# Designing a minibinder for ubiquitin-conjugating enzyme E2-18 kDa

The target is ubiquitin-conjugating enzyme E2-18 kDa.

Target sequence: MSKAMALRRLMKEYKELTENGPDGITAGPSNEDDFFTWDCLIQGPDGTPFEGGLYPATLKFPSDYPLGPPTLKFECEFFHPNVYKDGTVCISILHAPGDDPNMYESSSERWSPVQSVEKILLSVMSMLAEPNDESGANIDACKMWREDREEYCRVVRRLARKTLGL

Starting binder sequence: MKKFYLVILFYKEEEPEGYLEVVKVYSKEEAEKYIKKNKHKYKAAFILTPKDSRKVAKKFGLR

Folding the sequences together gives this model.
């Protein structure tokens, strides 16, 4: 798969997201000279402790996209069972079959060329509402989510306000 | 019921998350002009849909 073919696919996905993207998600290349790095803004879903937060993130695409998945990293302080402390998102759709750092269940969708940026971002929105605390990237967040849900929500809400510069 | 767009700008700052500015405009063209004018100052900029703009504005008490 050539870099030129990857670029054409990314341009197509960007157009589709711009015209018909999901509510609460804004994403696209940071500049015309580099379609392999996208800036994302994810709005915290209603009914979650992330509500009200504005979460910047970065997608970085491999040169053989869509054969390989991108990486997704939050660019703000973030506290969630499925997000590493450095902000890197760890969910099944971002991993090819057989590459399971967190032992994803067999029914979880993995990366394949039919996946898309839209599906990744929708999966992130689902992750925010429904953490997978059994295969967590952040042990402290997993433990707090499971054992002290009120404190988890307080921490997350404090960080949500922090994204607003408050 | 007048449509508006929020422009969300994350400026280069010493803060870990950077500096945030939220600007209310009444057309996509106006949003694009605002972003272009400040392009050198920010690390990321976003134009929200009118639906998302109303939701965010309500939660933040924006004008």

All structures and binding effects described here are computed predictions, not laboratory measurements.

## 1. Tyr19Gly and Leu20Pro

In a binder loop, Tyr19 has no lasting target contact, while Leu20 rests against target Leu164. Does the Tyr19Gly/Leu20Pro variant hold the target as well as the starting design?

Prediction: Yes, and far better, so it becomes the running best. Pro20 keeps the Leu164 contact, and Gly19 grazes target Thr163, Leu164 and Gly165. Binder Val56 now meets target Leu54, though binder Lys59 loses its salt bridge to target Asp46. Flexible glycine beside rigid proline may shape the loop favorably, but their contributions cannot be separated.

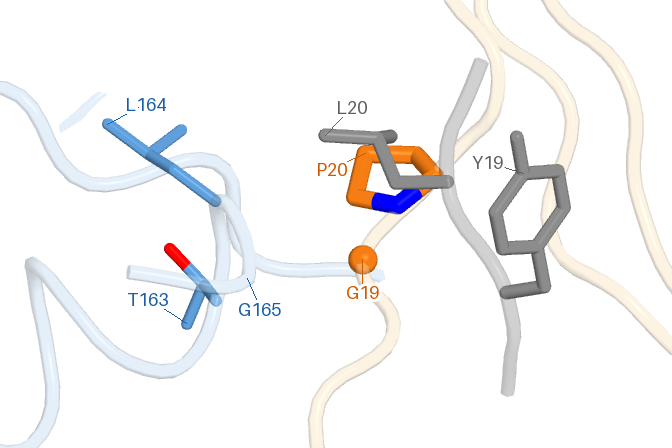
Tyr19Gly and Leu20Pro near target Thr163, Leu164 and Gly165, with old side chains gray, new ones orange and target residues blue. Each close-up shows one of several predicted models, with close polar atoms joined by dashes; the discussion ignores those that don't recur across predictions.

## 2. Gly19Leu, Ala44Val and Asp52Glu

Binder Gly19 skims the target's C-terminal end, and strand residue Ala44 touches target Asp39. Asp52, in the binder's second helix, hydrogen-bonds to target Gln43 and the Gly24 backbone, despite the like charge of nearby target Asp23. Up, down or flat: binding after these mutations?

Prediction: Sharply down. The variant cannot be placed reliably on the target. Added bulk might disturb the loop or the hydrogen bonds, but no contacts are available to check.

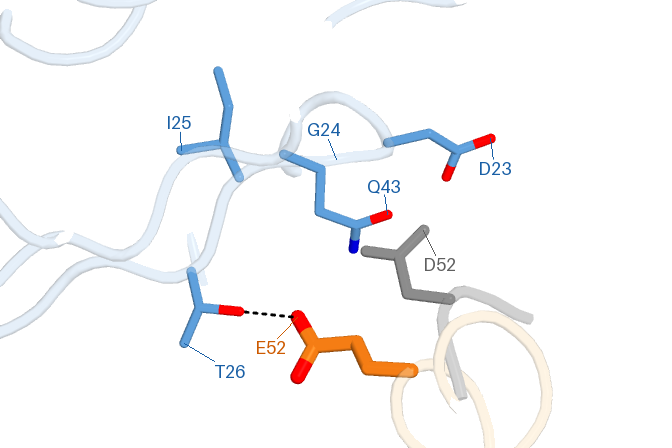
Asp52Glu beside target Asp23, Gly24 and Gln43.

## 3. Glu17Asn, Pro20Gln and Asp52Asn

Binder loop residue Glu17 brushes target Gly165, Pro20 lies on target Leu164, and Asp52 bonds to target Gly24 and Gln43. Is this variant predicted to strengthen or weaken binding?

Prediction: To weaken it greatly, leaving no trustworthy binding position. Polar glutamine may be a poor partner for Leu164, although no mutation is isolated.

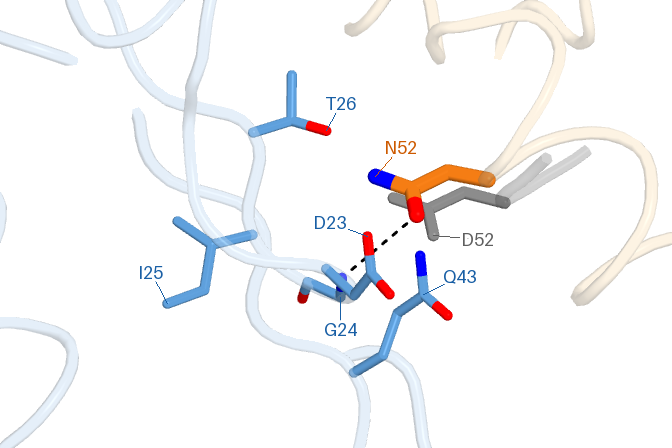
Asp52Asn beside target Asp23, Gly24 and Gln43.

## 4. Glu17Asp, Leu48Ala and Lys51Arg

Binder Glu17 grazes target Gly165, and loop residue Leu48 lightly touches target Thr26, Leu41 and Gln43. Lys51, in the binder's second helix, forms a salt bridge with target Asp23. In what direction, if any, would these mutations move binding?

Prediction: Steeply downward. Asp17 and Arg51 preserve the old contacts, while Ala48 loses touch. Leu48 may fill more useful space than its faint contacts suggest.

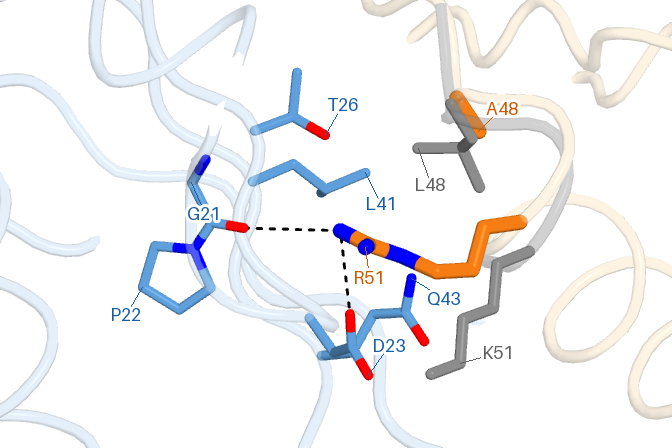
Leu48Ala and Lys51Arg with target Asp23, Thr26, Leu41 and Gln43.

## 5. Glu17Gln and Leu48Phe

Binder Glu17 just reaches target Gly165, and Leu48 just reaches target Thr26, Leu41 and Gln43. Are these mutations expected to increase affinity?

Prediction: No; a large decrease is expected. Phe48 presses on Thr26 and Leu41, and new contacts appear elsewhere, but binder Ile8 leaves Leu41 and binder Lys51 loses target Asp23. The ring may displace its neighbors, though Gln17 could also contribute.

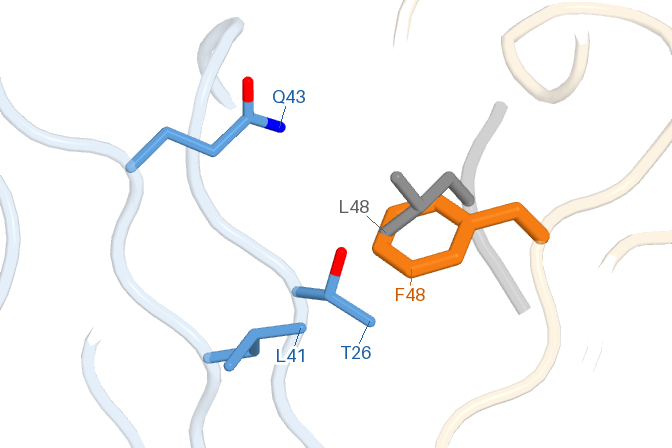
Leu48Phe with target Thr26, Leu41 and Gln43.

## 6. Glu17Arg, Asp52Leu and Phe60Leu

Binder Glu17 brushes target Gly165, and Asp52 bonds to target Gly24 and Gln43. Phe60, in the binder's second helix, lies against target Leu54 and Leu164. Does this variant hold on as well as the running best?

Prediction: No, far less well. Arg17 still brushes Gly165, and Leu60 keeps only Leu164. Leu52 touches Gly24, but its nonpolar side chain cannot hydrogen-bond, a plausible cause of the loss.

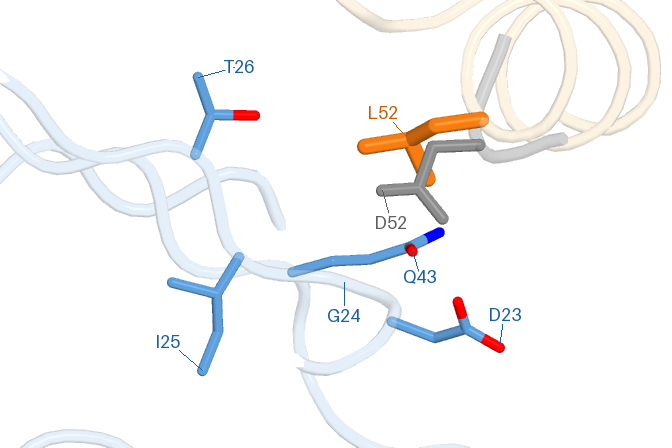
Asp52Leu beside target Asp23, Gly24 and Gln43.

## 7. Phe60Leu

Here only binder Phe60, which contacts target Leu54 and Leu164, changes. Up, down or flat: binding after Phe60Leu?

Prediction: Up, making this the running best. Leu60 retains Leu164, while binder Lys59 leaves target Gly52 and regains its salt bridge to target Asp46. The smaller side chain may let the helix settle better. The previous variant's drop therefore probably came from Glu17Arg, Asp52Leu or both.

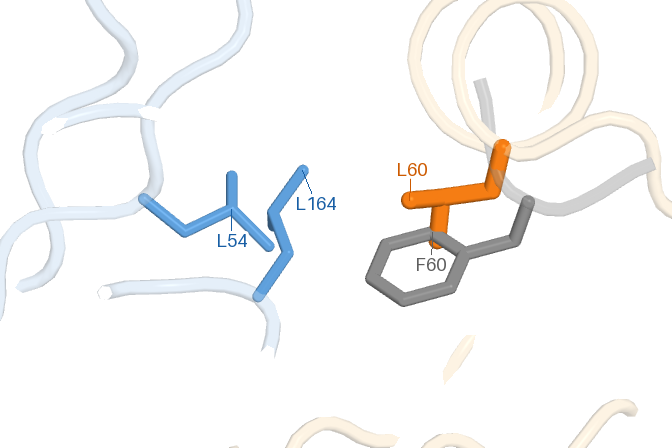
Phe60Leu with target Leu54 and Leu164.

## 8. Phe10Ile and Leu60Asn

Phe10, on the binder's first strand, covers target Leu41 and Pro56, while binder Leu60 meets target Leu164. Is this variant predicted to strengthen or weaken binding?

Prediction: To weaken it. Ile10 keeps only Pro56, and Asn60 hardly reaches Leu164. A polar amide probably suits that leucine poorly, but the mutations are not separated.

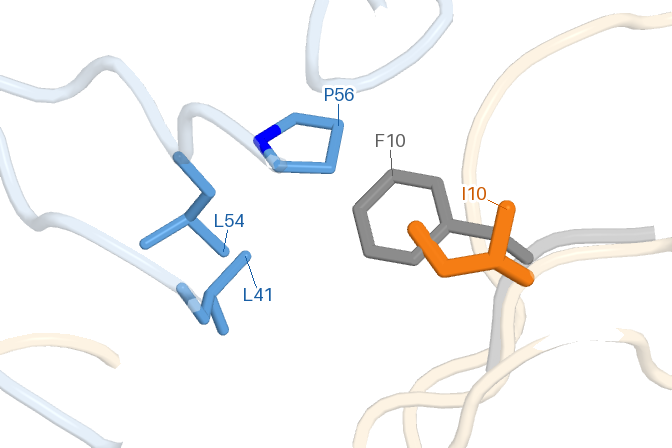
Phe10Ile with target Leu41, Leu54 and Pro56.

## 9. Lys28His, Lys51Arg and Asp52Asn

Lys28, in the binder's first helix, grazes target Thr18. Binder Lys51 pairs with target Asp23, and Asp52 bonds to target Gly24 and Gln43. In what direction, if any, would these mutations move binding?

Prediction: It stays roughly put, and the running best stands. His28 loses contact, Arg51 keeps the salt bridge, and binder Lys55 switches from target Asp46 to Asp23. Asn52 keeps the Gly24 bond and sheds both the charge repulsion and the Gln43 bond, changes that may cancel. This points suspicion for the drops in variants 3 and 4 toward their other mutations.

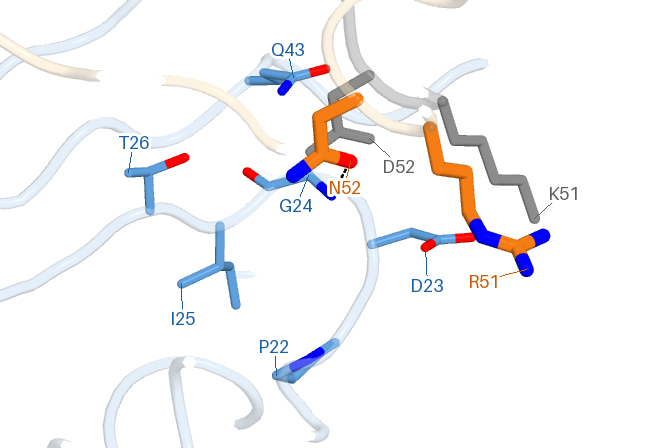
Lys51Arg and Asp52Asn with target Asp23, Gly24 and Gln43.

## 10. Ala44Glu, Leu48Val and Asp52Ile

Binder Ala44 touches target Asp39, Leu48 skims target Thr26, Leu41 and Gln43, and Asp52 bonds to target Gly24 and Gln43. Are these mutations expected to increase affinity?

Prediction: No; a large decrease is expected, and the binder docks differently. Glu44 pairs with target Arg8 and Lys12, Val48 meets target Tyr14 and Pro29, and Ile52 has no stable partner. Repulsion from Asp39 and lost hydrogen bonds may disfavor the original site.

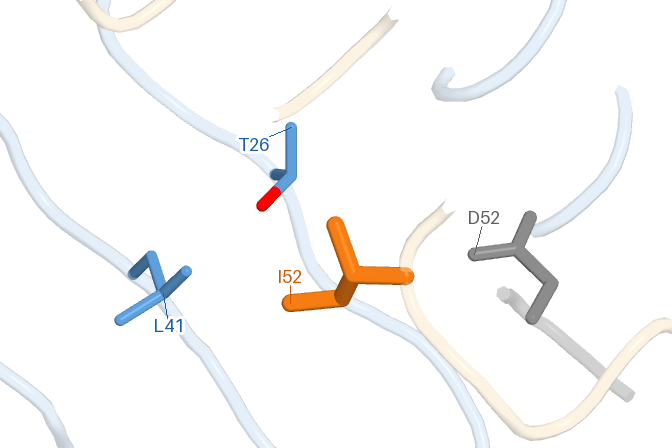
Asp52Ile with target Thr26 and Leu41, the earlier binder superimposed on the variant's pose.

## 11. Glu15Gln

Binder loop residue Glu15 makes no consistent target contact. Does the Glu15Gln variant hold on as well as the running best?

Prediction: Yes, about as well, and it is not carried forward. Gln15 also stays clear of the target, so the charge here probably matters little.

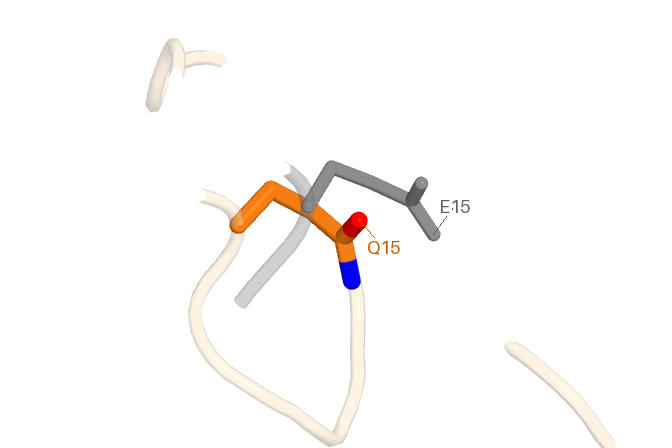
Glu15Gln, with no target residue near enough to draw.

## 12. Glu17Lys, Pro20Thr and Leu48Phe

Binder Glu17 grazes target Gly165, Pro20 rests on target Leu164, and Leu48 brushes target Thr26, Leu41 and Gln43. Up, down or flat: binding after these mutations?

Prediction: Far down, with the binder shifted. Lys17 loses contact, and Thr20 trades Leu164 for a hydrogen bond to the target's Thr163 backbone. Phe48 sits on Leu41, while binder Ile8 and Lys51 again lose target Leu41 and Asp23, respectively. The repetition suggests crowding by the ring.

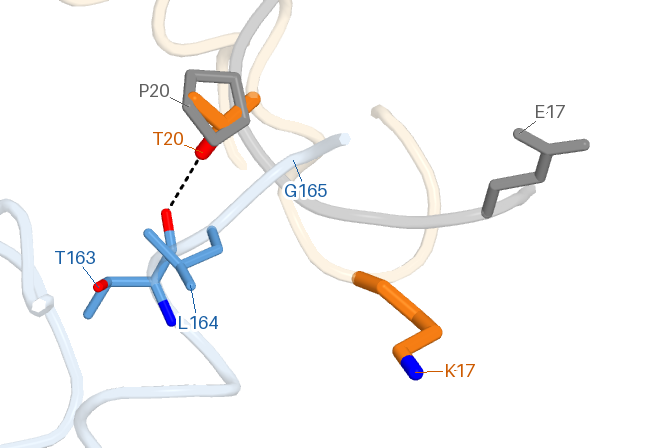
Glu17Lys and Pro20Thr near target Thr163, Leu164 and Gly165.

## 13. Ile8Tyr, Pro20Leu and Lys39Ser

Ile8, on the binder's first strand, nestles against target Leu41 and Leu54. Binder Pro20 touches target Leu164, and Lys39, in the first helix, has no regular partner. Is this variant predicted to strengthen or weaken binding?

Prediction: To weaken it severely, with no dependable placement. Tyrosine may be too large for the hydrophobic site, and restoring Leu20 may undo some of the first variant's gain.

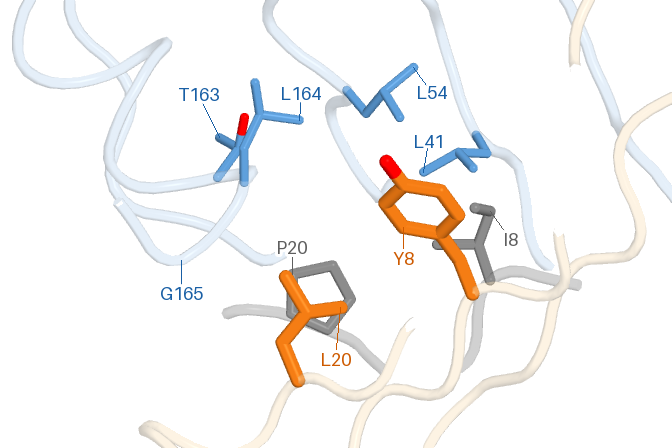
Ile8Tyr and Pro20Leu with target Leu41, Leu54 and Leu164.

## 14. Gly18Asn and Lys43Arg

Binder loop residue Gly18 skims target Gly165, and strand residue Lys43 skims target Asp39. In what direction, if any, would these mutations move binding?

Prediction: Essentially none, so neither is kept. Asn18 additionally brushes target Leu164, and Arg43 brushes target Pro56 and Glu75. Such glancing contacts probably add little.

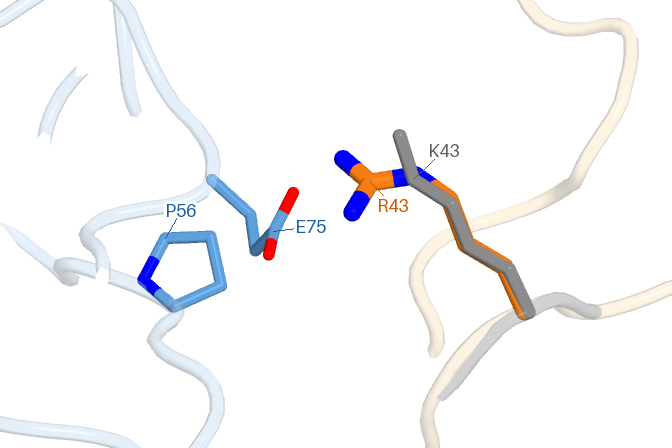
Lys43Arg with target Pro56 and Glu75.

## 15. Phe10Tyr, Gly18Met and Ile47Val

Binder Phe10 covers target Leu41 and Pro56, Gly18 grazes target Gly165, and strand residue Ile47 grazes target Thr26. Are these mutations expected to increase affinity?

Prediction: No; little change is expected, and the running best stands. Tyr10 preserves the ring's contacts, apparently with room for its hydroxyl, while Met18 and Val47 remain peripheral.

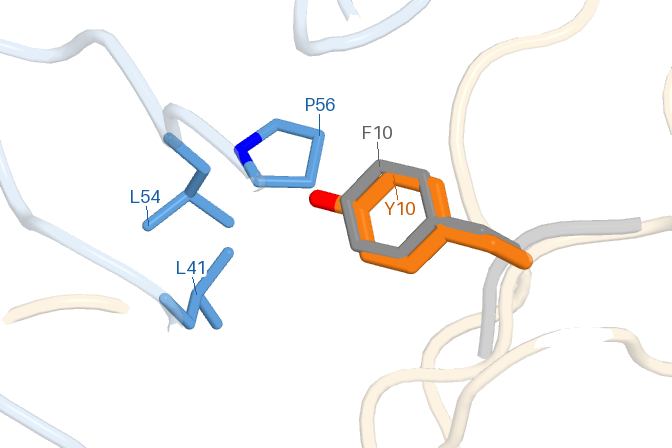
Phe10Tyr with target Leu41, Leu54 and Pro56.

## 16. Phe10Ile, Ala44Phe and Lys59Gln

Binder Phe10 lies on target Leu41 and Pro56, and Ala44 touches target Asp39. Lys59, in the binder's second helix, forms salt bridges with target Asp46 and Glu51. Does this variant hold on as well as the running best?

Prediction: Yes, and better still, so it becomes the running best. Ile10 keeps only Pro56, while Phe44 spreads across target Asp39, Pro56 and Glu75. Gln59 exchanges the salt bridges for packing and a backbone hydrogen bond at target Gly52. The new ring may compensate for the one removed, but no mutation earns sole credit. Ile10 also appeared in variant 8, so its effect may depend on its companions.

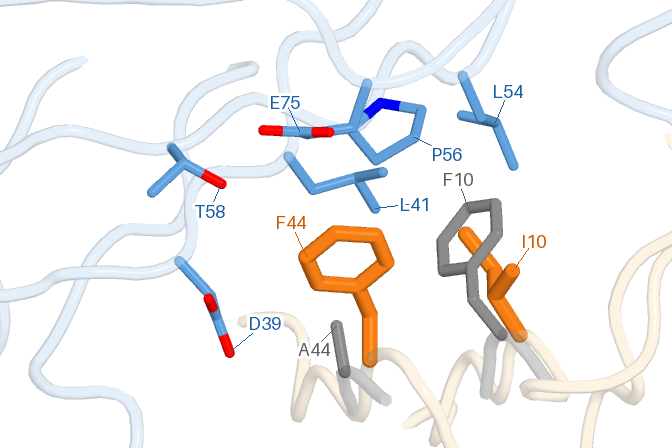
Phe10Ile and Ala44Phe with target Asp39, Leu41, Pro56 and Glu75.

## 17. Lys43Glu and Leu48Ile

Binder Lys43 lightly touches target Asp39 and Glu75, and Leu48 lightly touches target Thr26, Leu41 and Gln43. Up, down or flat: binding after these mutations?

Prediction: Sharply down. Glu43 puts a negative charge beside Glu75, Ile48 grazes only Thr26, and binder Asp52 loses its bonds to target Gly24 and Gln43. Repulsion, isoleucine's different branching or both could be responsible.

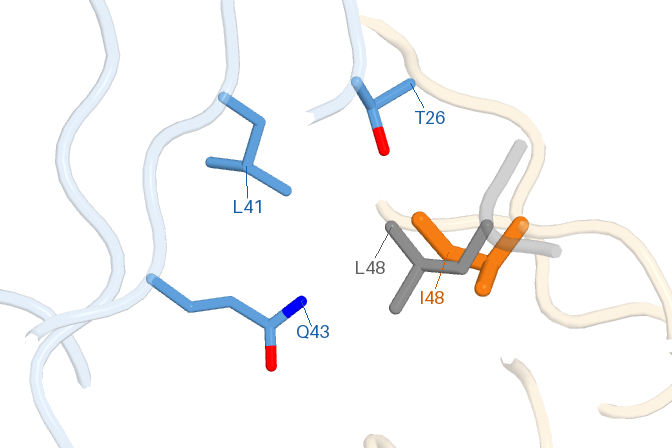
Leu48Ile with target Thr26, Leu41 and Gln43.

## 18. Val22Ile

Val22, on the binder's second strand, has no persistent target contact. Is Val22Ile predicted to strengthen or weaken binding?

Prediction: Neither; binding stays about the same, and the mutation is not kept. Ile22 gains no steady contact, so its extra carbon probably adds nothing to the interface.

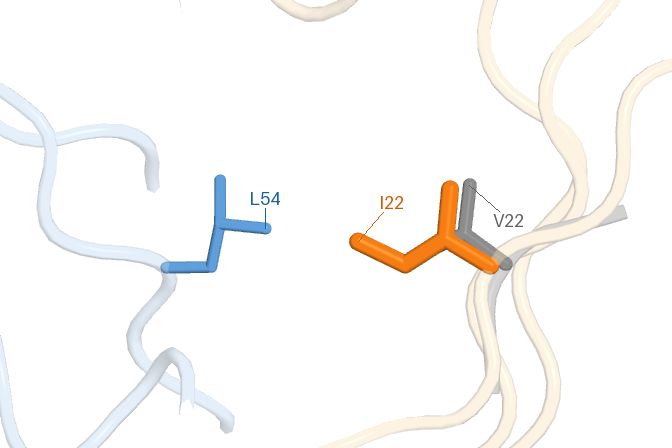
Val22Ile with target Leu54.

## What the predictions favor

The overall best is variant 16, carrying Phe10Ile, Tyr19Gly, Leu20Pro, Ala44Phe, Lys59Gln and Phe60Leu. Its interface is confidently modelled, and its predicted binding far exceeds that of the starting design.

Final binder sequence: MKKFYLVILIYKEEEPEGGPEVVKVYSKEEAEKYIKKNKHKYKFAFILTPKDSRKVAKQLGLR

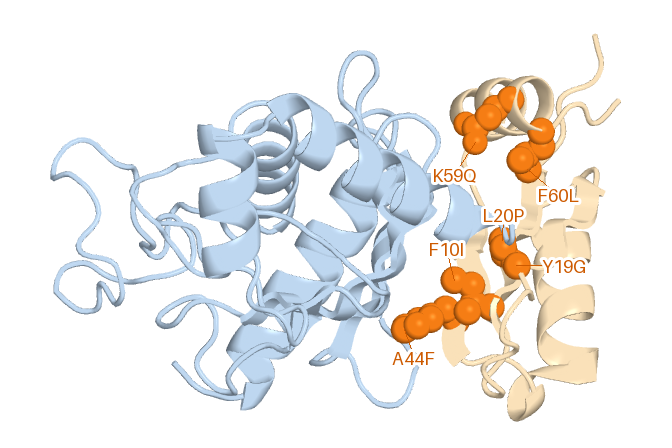
The final complex, with the target pale blue, the binder pale orange and side chains that differ from the start as orange spheres.

The predictions favor hydrophobic cover for the target's strands. Binder Ile8 meets target Leu41, Ile10 and Phe44 share target Pro56, and Val56 meets target Leu54. Binder Phe46, never mutated, spans target Thr26, Asp39, Cys40 and Leu41. At target Leu164, the favored partners are binder Pro20, preceded by glycine, and Leu60, which outperforms phenylalanine.

Polar contacts complete the interface. Binder position 51 suits lysine or arginine opposite target Asp23, and Lys55 pairs with target Asp46. Position 52 suits a short hydrogen-bonding side chain, aspartate or asparagine, at the target's Gly24 backbone. Binder Gln59 bonds to the target's Gly52 backbone.

The predictions argue against acidic residues at binder positions 43 and 44, nonpolar or longer ones at 52, tyrosine at 8 and asparagine at 60. Every variant replacing binder Glu17, Pro20 or Leu48 fares far worse, although the contacts do little to explain Glu17's apparent sensitivity. These warnings all come from combined mutations, so individual blame is uncertain, but keeping those residues is the safer choice.